A lysine on a helix, flanked by exposed hydrophobic side chains, marks the binding site on this type II toxin-antitoxin system RelE/ParE family toxin from Thomasclavelia ramosa. The binder is a nanobody, and both chains are numbered sequentially, without an antibody scheme. All structures and binding effects here come from computation rather than measurement.

Target: MDLNYKIEYTDSAINDLNHIVSYLSDYGNPMIITNFKNEIKRSLDNIKFFPKSHTIVFNQHGYDYYKLIIKNYIFIYHIDENNCKIIIFRIFHELEDYQNKLGY

Starting nanobody: QVQLQESGGGLVQAGGSLRLSCTTSGLNSRLYDMSWFRQAPGEEREFVGAINWNGSSTDYADSVKGRFTISRDNAKNTFYLQMNSLKTEDTAVYYCAASIVGMAYEPSEARYWGQGTQVTVSS

Backbone model:
């Protein structure tokens, strides 16, 4: 039985994805974007089953924020247990100082 | 600021054809996969079909395979549903929907929705 956690993205995470996809499209190979989206899908399907299996990187306003690494990118997410939602908060390139950008 | 708008619905005789359009604005077409859903009175929204961001992959509900074709024209920000060999059971409000990671097969997987367009198939 699959737990029915719904994946949601903050507006900031959507902006992060828009920038990443724009960057990837400059390579001219549409397969890069398709492969990236497929890898995201696979990884997010996994955390729907095991949402607390990744490293907690900070706590804010009563939520633990988890780090999920997908390819060269770091997905920061938290879990809204009451509404069965996994909230993708931000997405950073692995070389970015995400802790500094988040103020930690 | 993201908007999806369906058009092309109407009344059509069984066996006939109809083409629905979904015009999008405020979407990065390289990020979003697109789906069609439909809802008959008293029923839940059900999946009709989907197409990935560059049109290389499509999928259809069994009830419409061979009769419906999905396509997209990213230059026009438009996504289509060609419906052939229509049956009275195809009568529904048809919705276009956008999803970020993977084609949406359930309503909860879609991030943005259109307002819907009525398709009525008479016998």
């Amino acid at each position: 039985m699959d737990l029915n956690y719904k994946i949601e993205y903050t507006d900031s995470a959507i902006n992060d994805l828009n920038h990443i996809v724009s960057y990837l499209s400059d390579y001219g190979n549409p397969m890069i974007i398709t492969n990236f989206k497929n890898e995201i899908k696979r990884s997010l399907d996994n955390i729907k089953f095991f949402p607390k299996s990744h490293t907690i990187v900070f706590n804010q306003h009563g939520y633990d924020y988890y780090k999920l690494i997908i390819k060269n990118y770091i997905f920061i997410y938290h879990i809204d247990e009451n509404n069965c939602k996994i909230i993708i908060f931000r997405i950073f390139h692995e070389l970015e100082d995400y802790q500094n950008k988040l103020g930690y | 600021q993201v908007q999806l708008q369906e058009s092309g619905g109407g009344l059509v005789q069984a066996g006939g054809s109809l083409r629905l359009s979904c015009t999008t604005s405020g979407l990065n077409s390289r990020l979003y996969d697109m789906s069609w859903f439909r809802q008959a009175p008293g029923e839940e929204r059900e999946f009709v079909g989907a197409i990935n961001w560059n049109g290389s992959s499509t999928d259809y509900a069994d009830s419409v395979k061979g009769r419906f074709t999905i396509s997209r024209d990213n230059a026009k920000n438009t996504f289509y549903l060609q419906m052939n060999s229509l049956k009275t059971e195809d009568t529904a409000v048809y919705y276009c929907a956008a999803s970020i990671v993977g084609m949406a097969y359930e309503p909860s997987e879609a991030r943005y929705w259109g307002q819907g367009t009525q398709v009525t198939v008479s016998s």

That lysine, K37, meets the binder's D33 in CDR1 and W53 in CDR2, while CDR3 reaches target Y9 and I14. Each trial modifies the reference, meaning the best design so far.

## Trial 1: D33E/S108L

With D33E/S108L on the binder, predicted affinity decreases relative to the reference. D33 in CDR1 forms a salt bridge with target K37, and S108 in CDR3 rests against target K6. Both replacements are larger, but the variant has no reliable pose to show which matters.

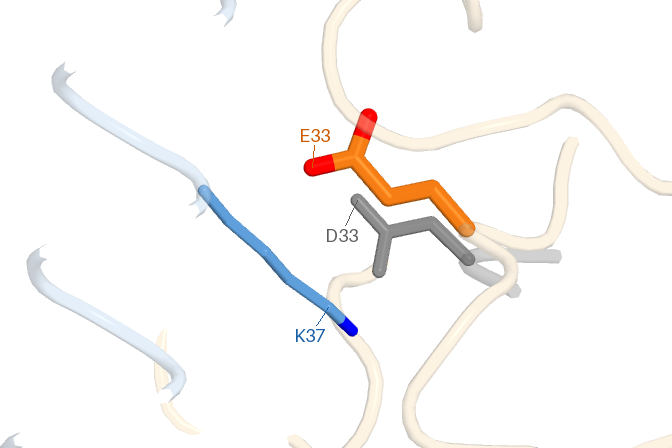
D33E near target K37, with the old side chain gray, the new one orange and target residues blue. Each close-up shows one of several predicted models, with close polar atoms joined by dashes; the discussion ignores those that don't recur across predictions.

## Trial 2: D33E/R111F

When it comes to D33E/R111F, predicted binding stays about where it was, and the reference stands. E33 keeps the K37 salt bridge. In CDR3, phenylalanine gives up arginine's bonds to target D11 and the Y9 backbone, lying against Y9, I14 and L17 in a shifted pose. Hydrophobic contact may offset the lost polar bonds.

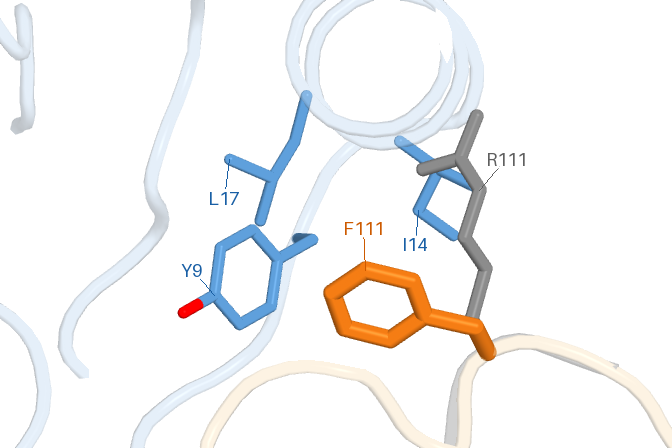
R111F beside target Y9, I14 and L17, with the old binder laid onto the new pose.

## Trial 3: L31A/I100V

The L31A/I100V variant is predicted to bind far more weakly than the reference. Binder L31 touches target L17 and hydrogen-bonds to K37 through its backbone, while I100 covers target Y9 and I14. Both substitutions trim hydrophobic side chains, and no dependable pose emerges to separate their effects.

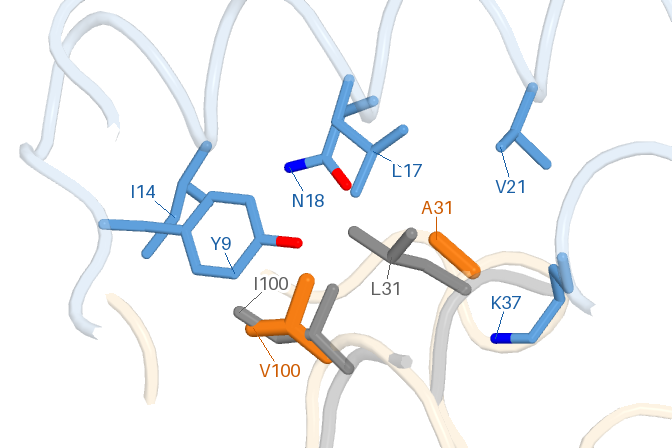
L31A/I100V with target Y9, I14, L17, N18, V21 and K37.

## Trial 4: I100Y

Evaluated alone, I100Y gives weaker predicted binding than the reference. The pose is uncertain, but a plausible reading is that the spot against target Y9 and I14 has little room for a large ring.

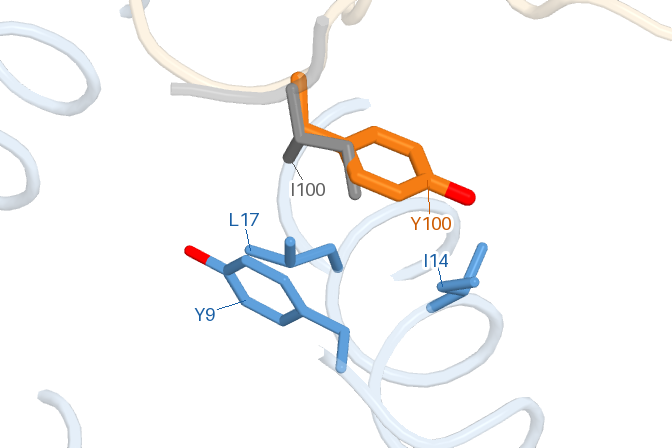
I100Y with target Y9, I14 and L17.

## Trial 5: I100R/G102Y

With I100R/G102Y, predicted affinity falls far below the reference. Arginine brings length and charge to a hydrophobic contact, and tyrosine replaces a flexible CDR3 glycine with no steady target contact. Either could disrupt the loop's fit, and the variant cannot be placed reliably.

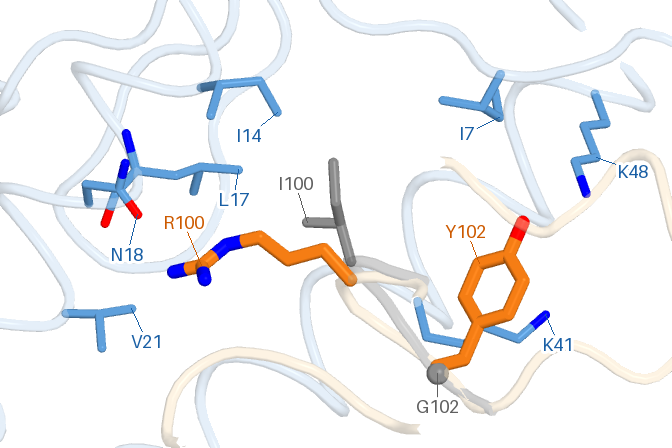
I100R/G102Y laid onto the earlier pose, with target I7, I14, L17, N18, V21, K41 and K48.

## Trial 6: I100V

For I100V alone, predicted binding gets better, and this becomes the reference. Valine keeps the contacts with target Y9 and I14, and binder E106 gains a salt bridge to K6. The smaller side chain may let CDR3 settle more comfortably. This also points to L31A, alone or in combination, as the problem in trial 3.

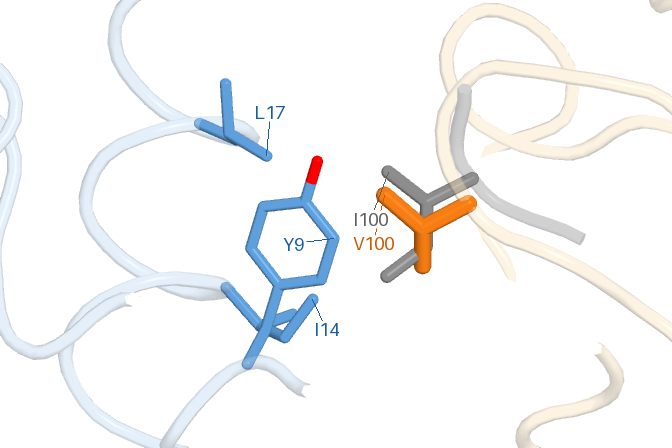
I100V with target Y9, I14 and L17.

## Trial 7: R30I/M103P

The R30I/M103P variant is predicted to bind more tightly, and both substitutions carry forward. In CDR1, I30 retains arginine's contacts with target V21 and I33, loses S25, and adds a backbone hydrogen bond to K37. Isoleucine plausibly suits those nonpolar neighbors. Position 103 has no steady contact as either residue, but proline may stiffen CDR3, so the credit cannot be assigned.

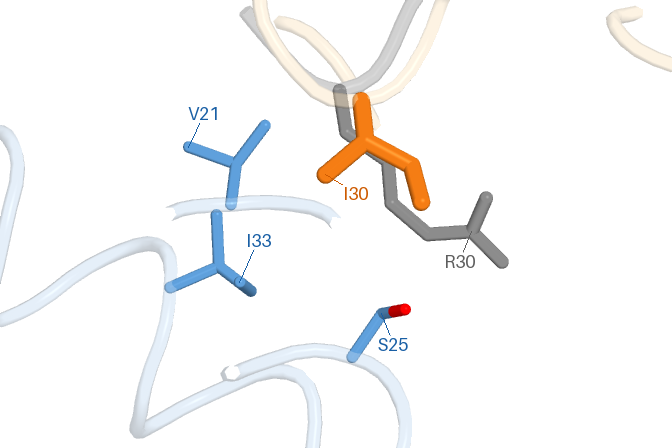
R30I with target V21, S25 and I33.

## Trial 8: S29I/Y32P

Evaluated together, S29I/Y32P give stronger predicted binding and become part of the reference. I29 grazes target I14 and N18, where serine made no steady contact. P32 only brushes K37, whereas tyrosine also brushed I14.

The larger change is in the surrounding CDR1. Binder I30 leaves target I33 and K37 to lie against N18, and the backbones of binder N28 and I30 now hydrogen-bond to N18, replacing an earlier N28 bond. The gain may therefore come from loop shape.

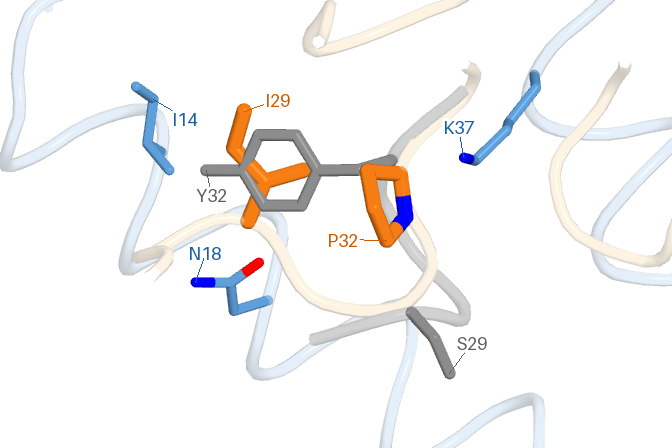
S29I/Y32P with target I14, N18 and K37.

## Trial 9: S99G/P107E

With S99G/P107E, predicted affinity roughly matches the reference, which stays. Neither CDR3 position holds a steady target contact before or after, consistent with the lack of effect.

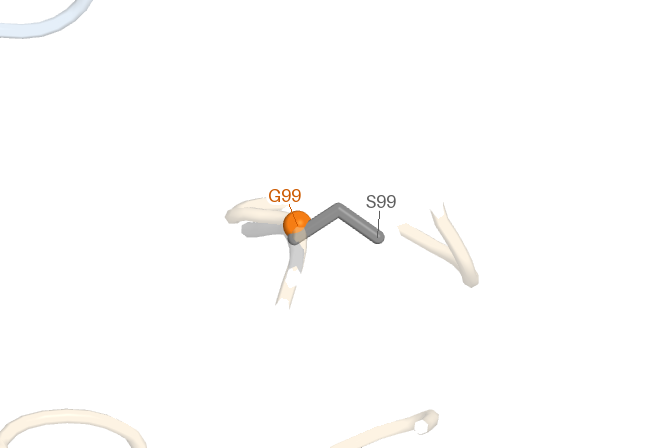
S99G, with no target residue close enough to be drawn.

## Trial 10: N28Y/Y112M

When it comes to N28Y/Y112M, predicted binding gets worse. Y28 preserves the backbone bond to target N18, while M112 in CDR3 loses tyrosine's faint contact with D11. Binder V100 gains contacts with L17 and K37, but the reference's salt bridge from binder E109 to target K41 disappears. That loss may contribute, though neither substitution is isolated.

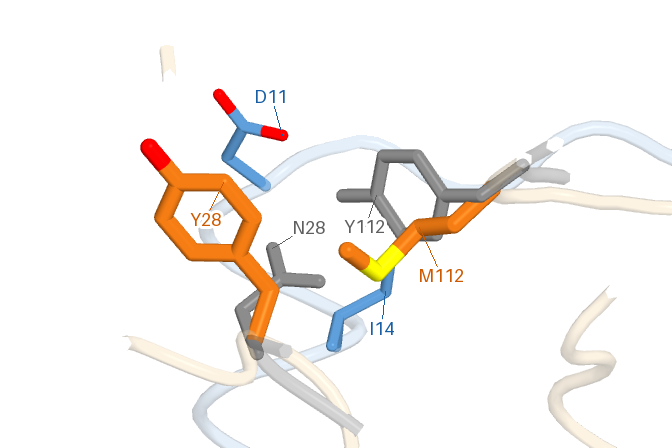
N28Y/Y112M with target D11 and I14.

## Trial 11: P32G/S108Y

The P32G/S108Y variant is predicted to bind more weakly than the reference. Y108 lies against target K6 as serine did, and G32 loses the light touch on K37. Binder I29 gains V21 and I33, but both backbone bonds to N18 go, as does the contact of binder L31 with V21. Flexible glycine may release CDR1 from its favorable shape.

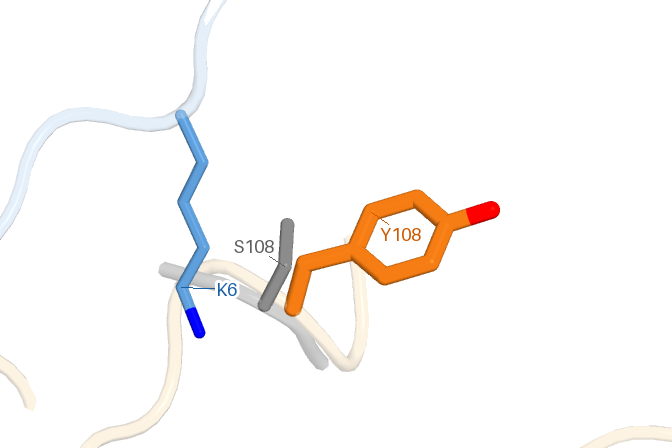
S108Y with target K6.

## Trial 12: I29E/V101I

Evaluated as a pair, I29E/V101I give far weaker predicted binding. I101 in CDR3 keeps valine's contacts with target K37, I40 and K41, while E29 lies against N18 and no longer grazes I14. The N28 backbone bond to N18, the L31 contact with V21 and the E109 bridge to K41 are lost. A charge at 29 or extra bulk at 101 could be responsible.

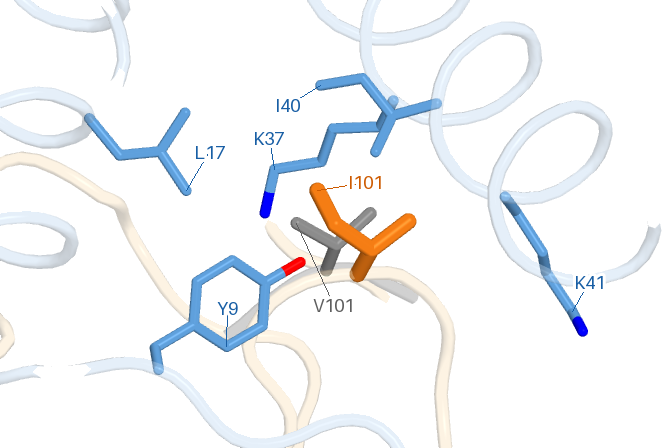
V101I with target Y9, L17, K37, I40 and K41.

## Trial 13: P32D/W53P

With P32D/W53P, predicted affinity drops far below the reference. D32 gains a salt bridge to target K37, but CDR1 loses its backbone bonds to N18. Binder W53 spreads over target P30, I33 and K37 and hydrogen-bonds to T34, whereas P53 merely skims K37. The added charge pair apparently cannot repay these losses.

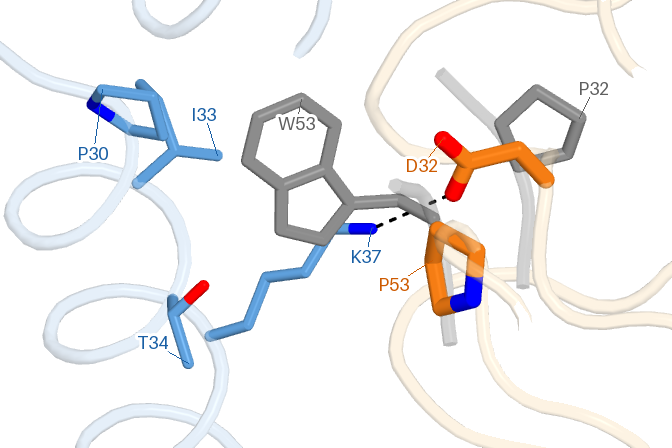
P32D/W53P with target P30, I33, T34 and K37.

## Trial 14: P32A

For P32A alone, predicted binding gets far worse. Alanine makes no steady contact, and the pose shifts. Binder L31 gains target L17 and N18, but I30 loses its hold on N18 and D33 loses the K37 salt bridge. Since proline hardly touches the target, its value probably lies in constraining the backbone, which fits the glycine and aspartate variants too.

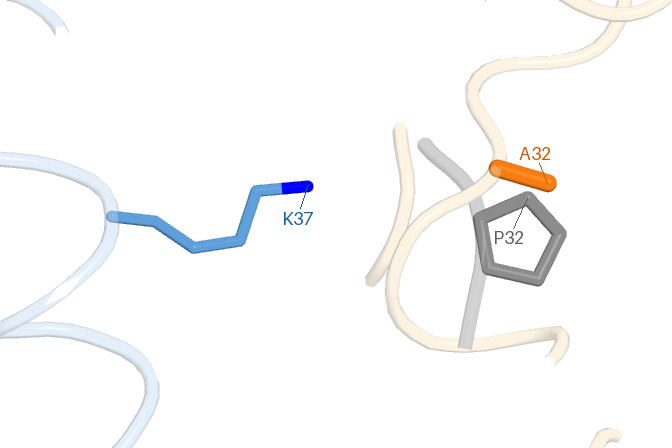
P32A with target K37.

## Trial 15: D33S/N52F

The D33S/N52F variant is predicted to bind far more weakly than the reference. Serine removes the charge paired with target K37, and phenylalanine adds bulk in CDR2 where asparagine just reaches T34. Without a trustworthy pose, either explanation remains open.

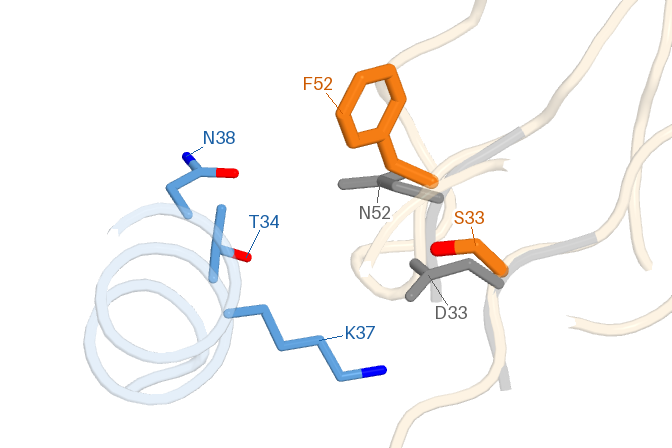
D33S/N52F laid onto the earlier pose, with target T34, K37 and N38.

## Trial 16: N52S

Evaluated alone, N52S is predicted to bind about as strongly as the reference and is not kept. Serine drops the marginal contact with target T34, suggesting that it contributes little.

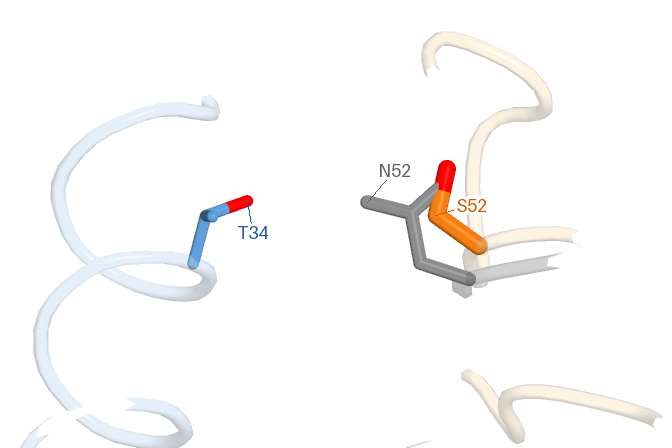
N52S with target T34.

## The final design

The best design is the reference from trial 8, carrying S29I/R30I/Y32P/I100V/M103P. Its predicted binding is far better than the start's, and its modelled interface is moderately confident.

Final nanobody: QVQLQESGGGLVQAGGSLRLSCTTSGLNIILPDMSWFRQAPGEEREFVGAINWNGSSTDYADSVKGRFTISRDNAKNTFYLQMNSLKTEDTAVYYCAASVVGPAYEPSEARYWGQGTQVTVSS

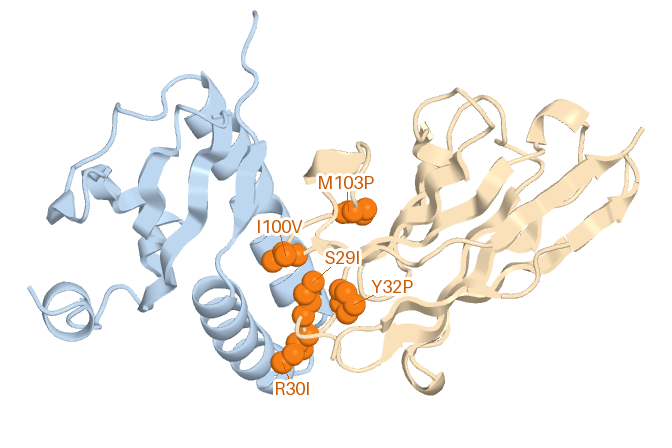
The final complex, with the target pale blue, the binder pale orange and side chains that differ from the start as orange spheres.

## What the target wants

The predictions favor surrounding target K37 with an acidic side chain at binder position 33, a broad tryptophan at 53 and the backbone of L31. In CDR1, they favor hydrophobic residues at 29 to 31 and proline at 32, which appears to present the loop's backbone to target N18.

In CDR3, they favor compact valines at 100, against target Y9 and I14, and at 101, against K37, I40 and K41. Binder E109 and R111 pair with target K41 and D11, although a variant with phenylalanine at 111 holds level. Positions 52, 99 and 107 tolerate the modest set of changes tried.

The clearest things to avoid are a bulky ring at 100 and loss of proline at 32. Shrinking L31 or W53, removing the charge at 33 and adding one at 29 or 100 also look unfavorable, though each appears only alongside another substitution.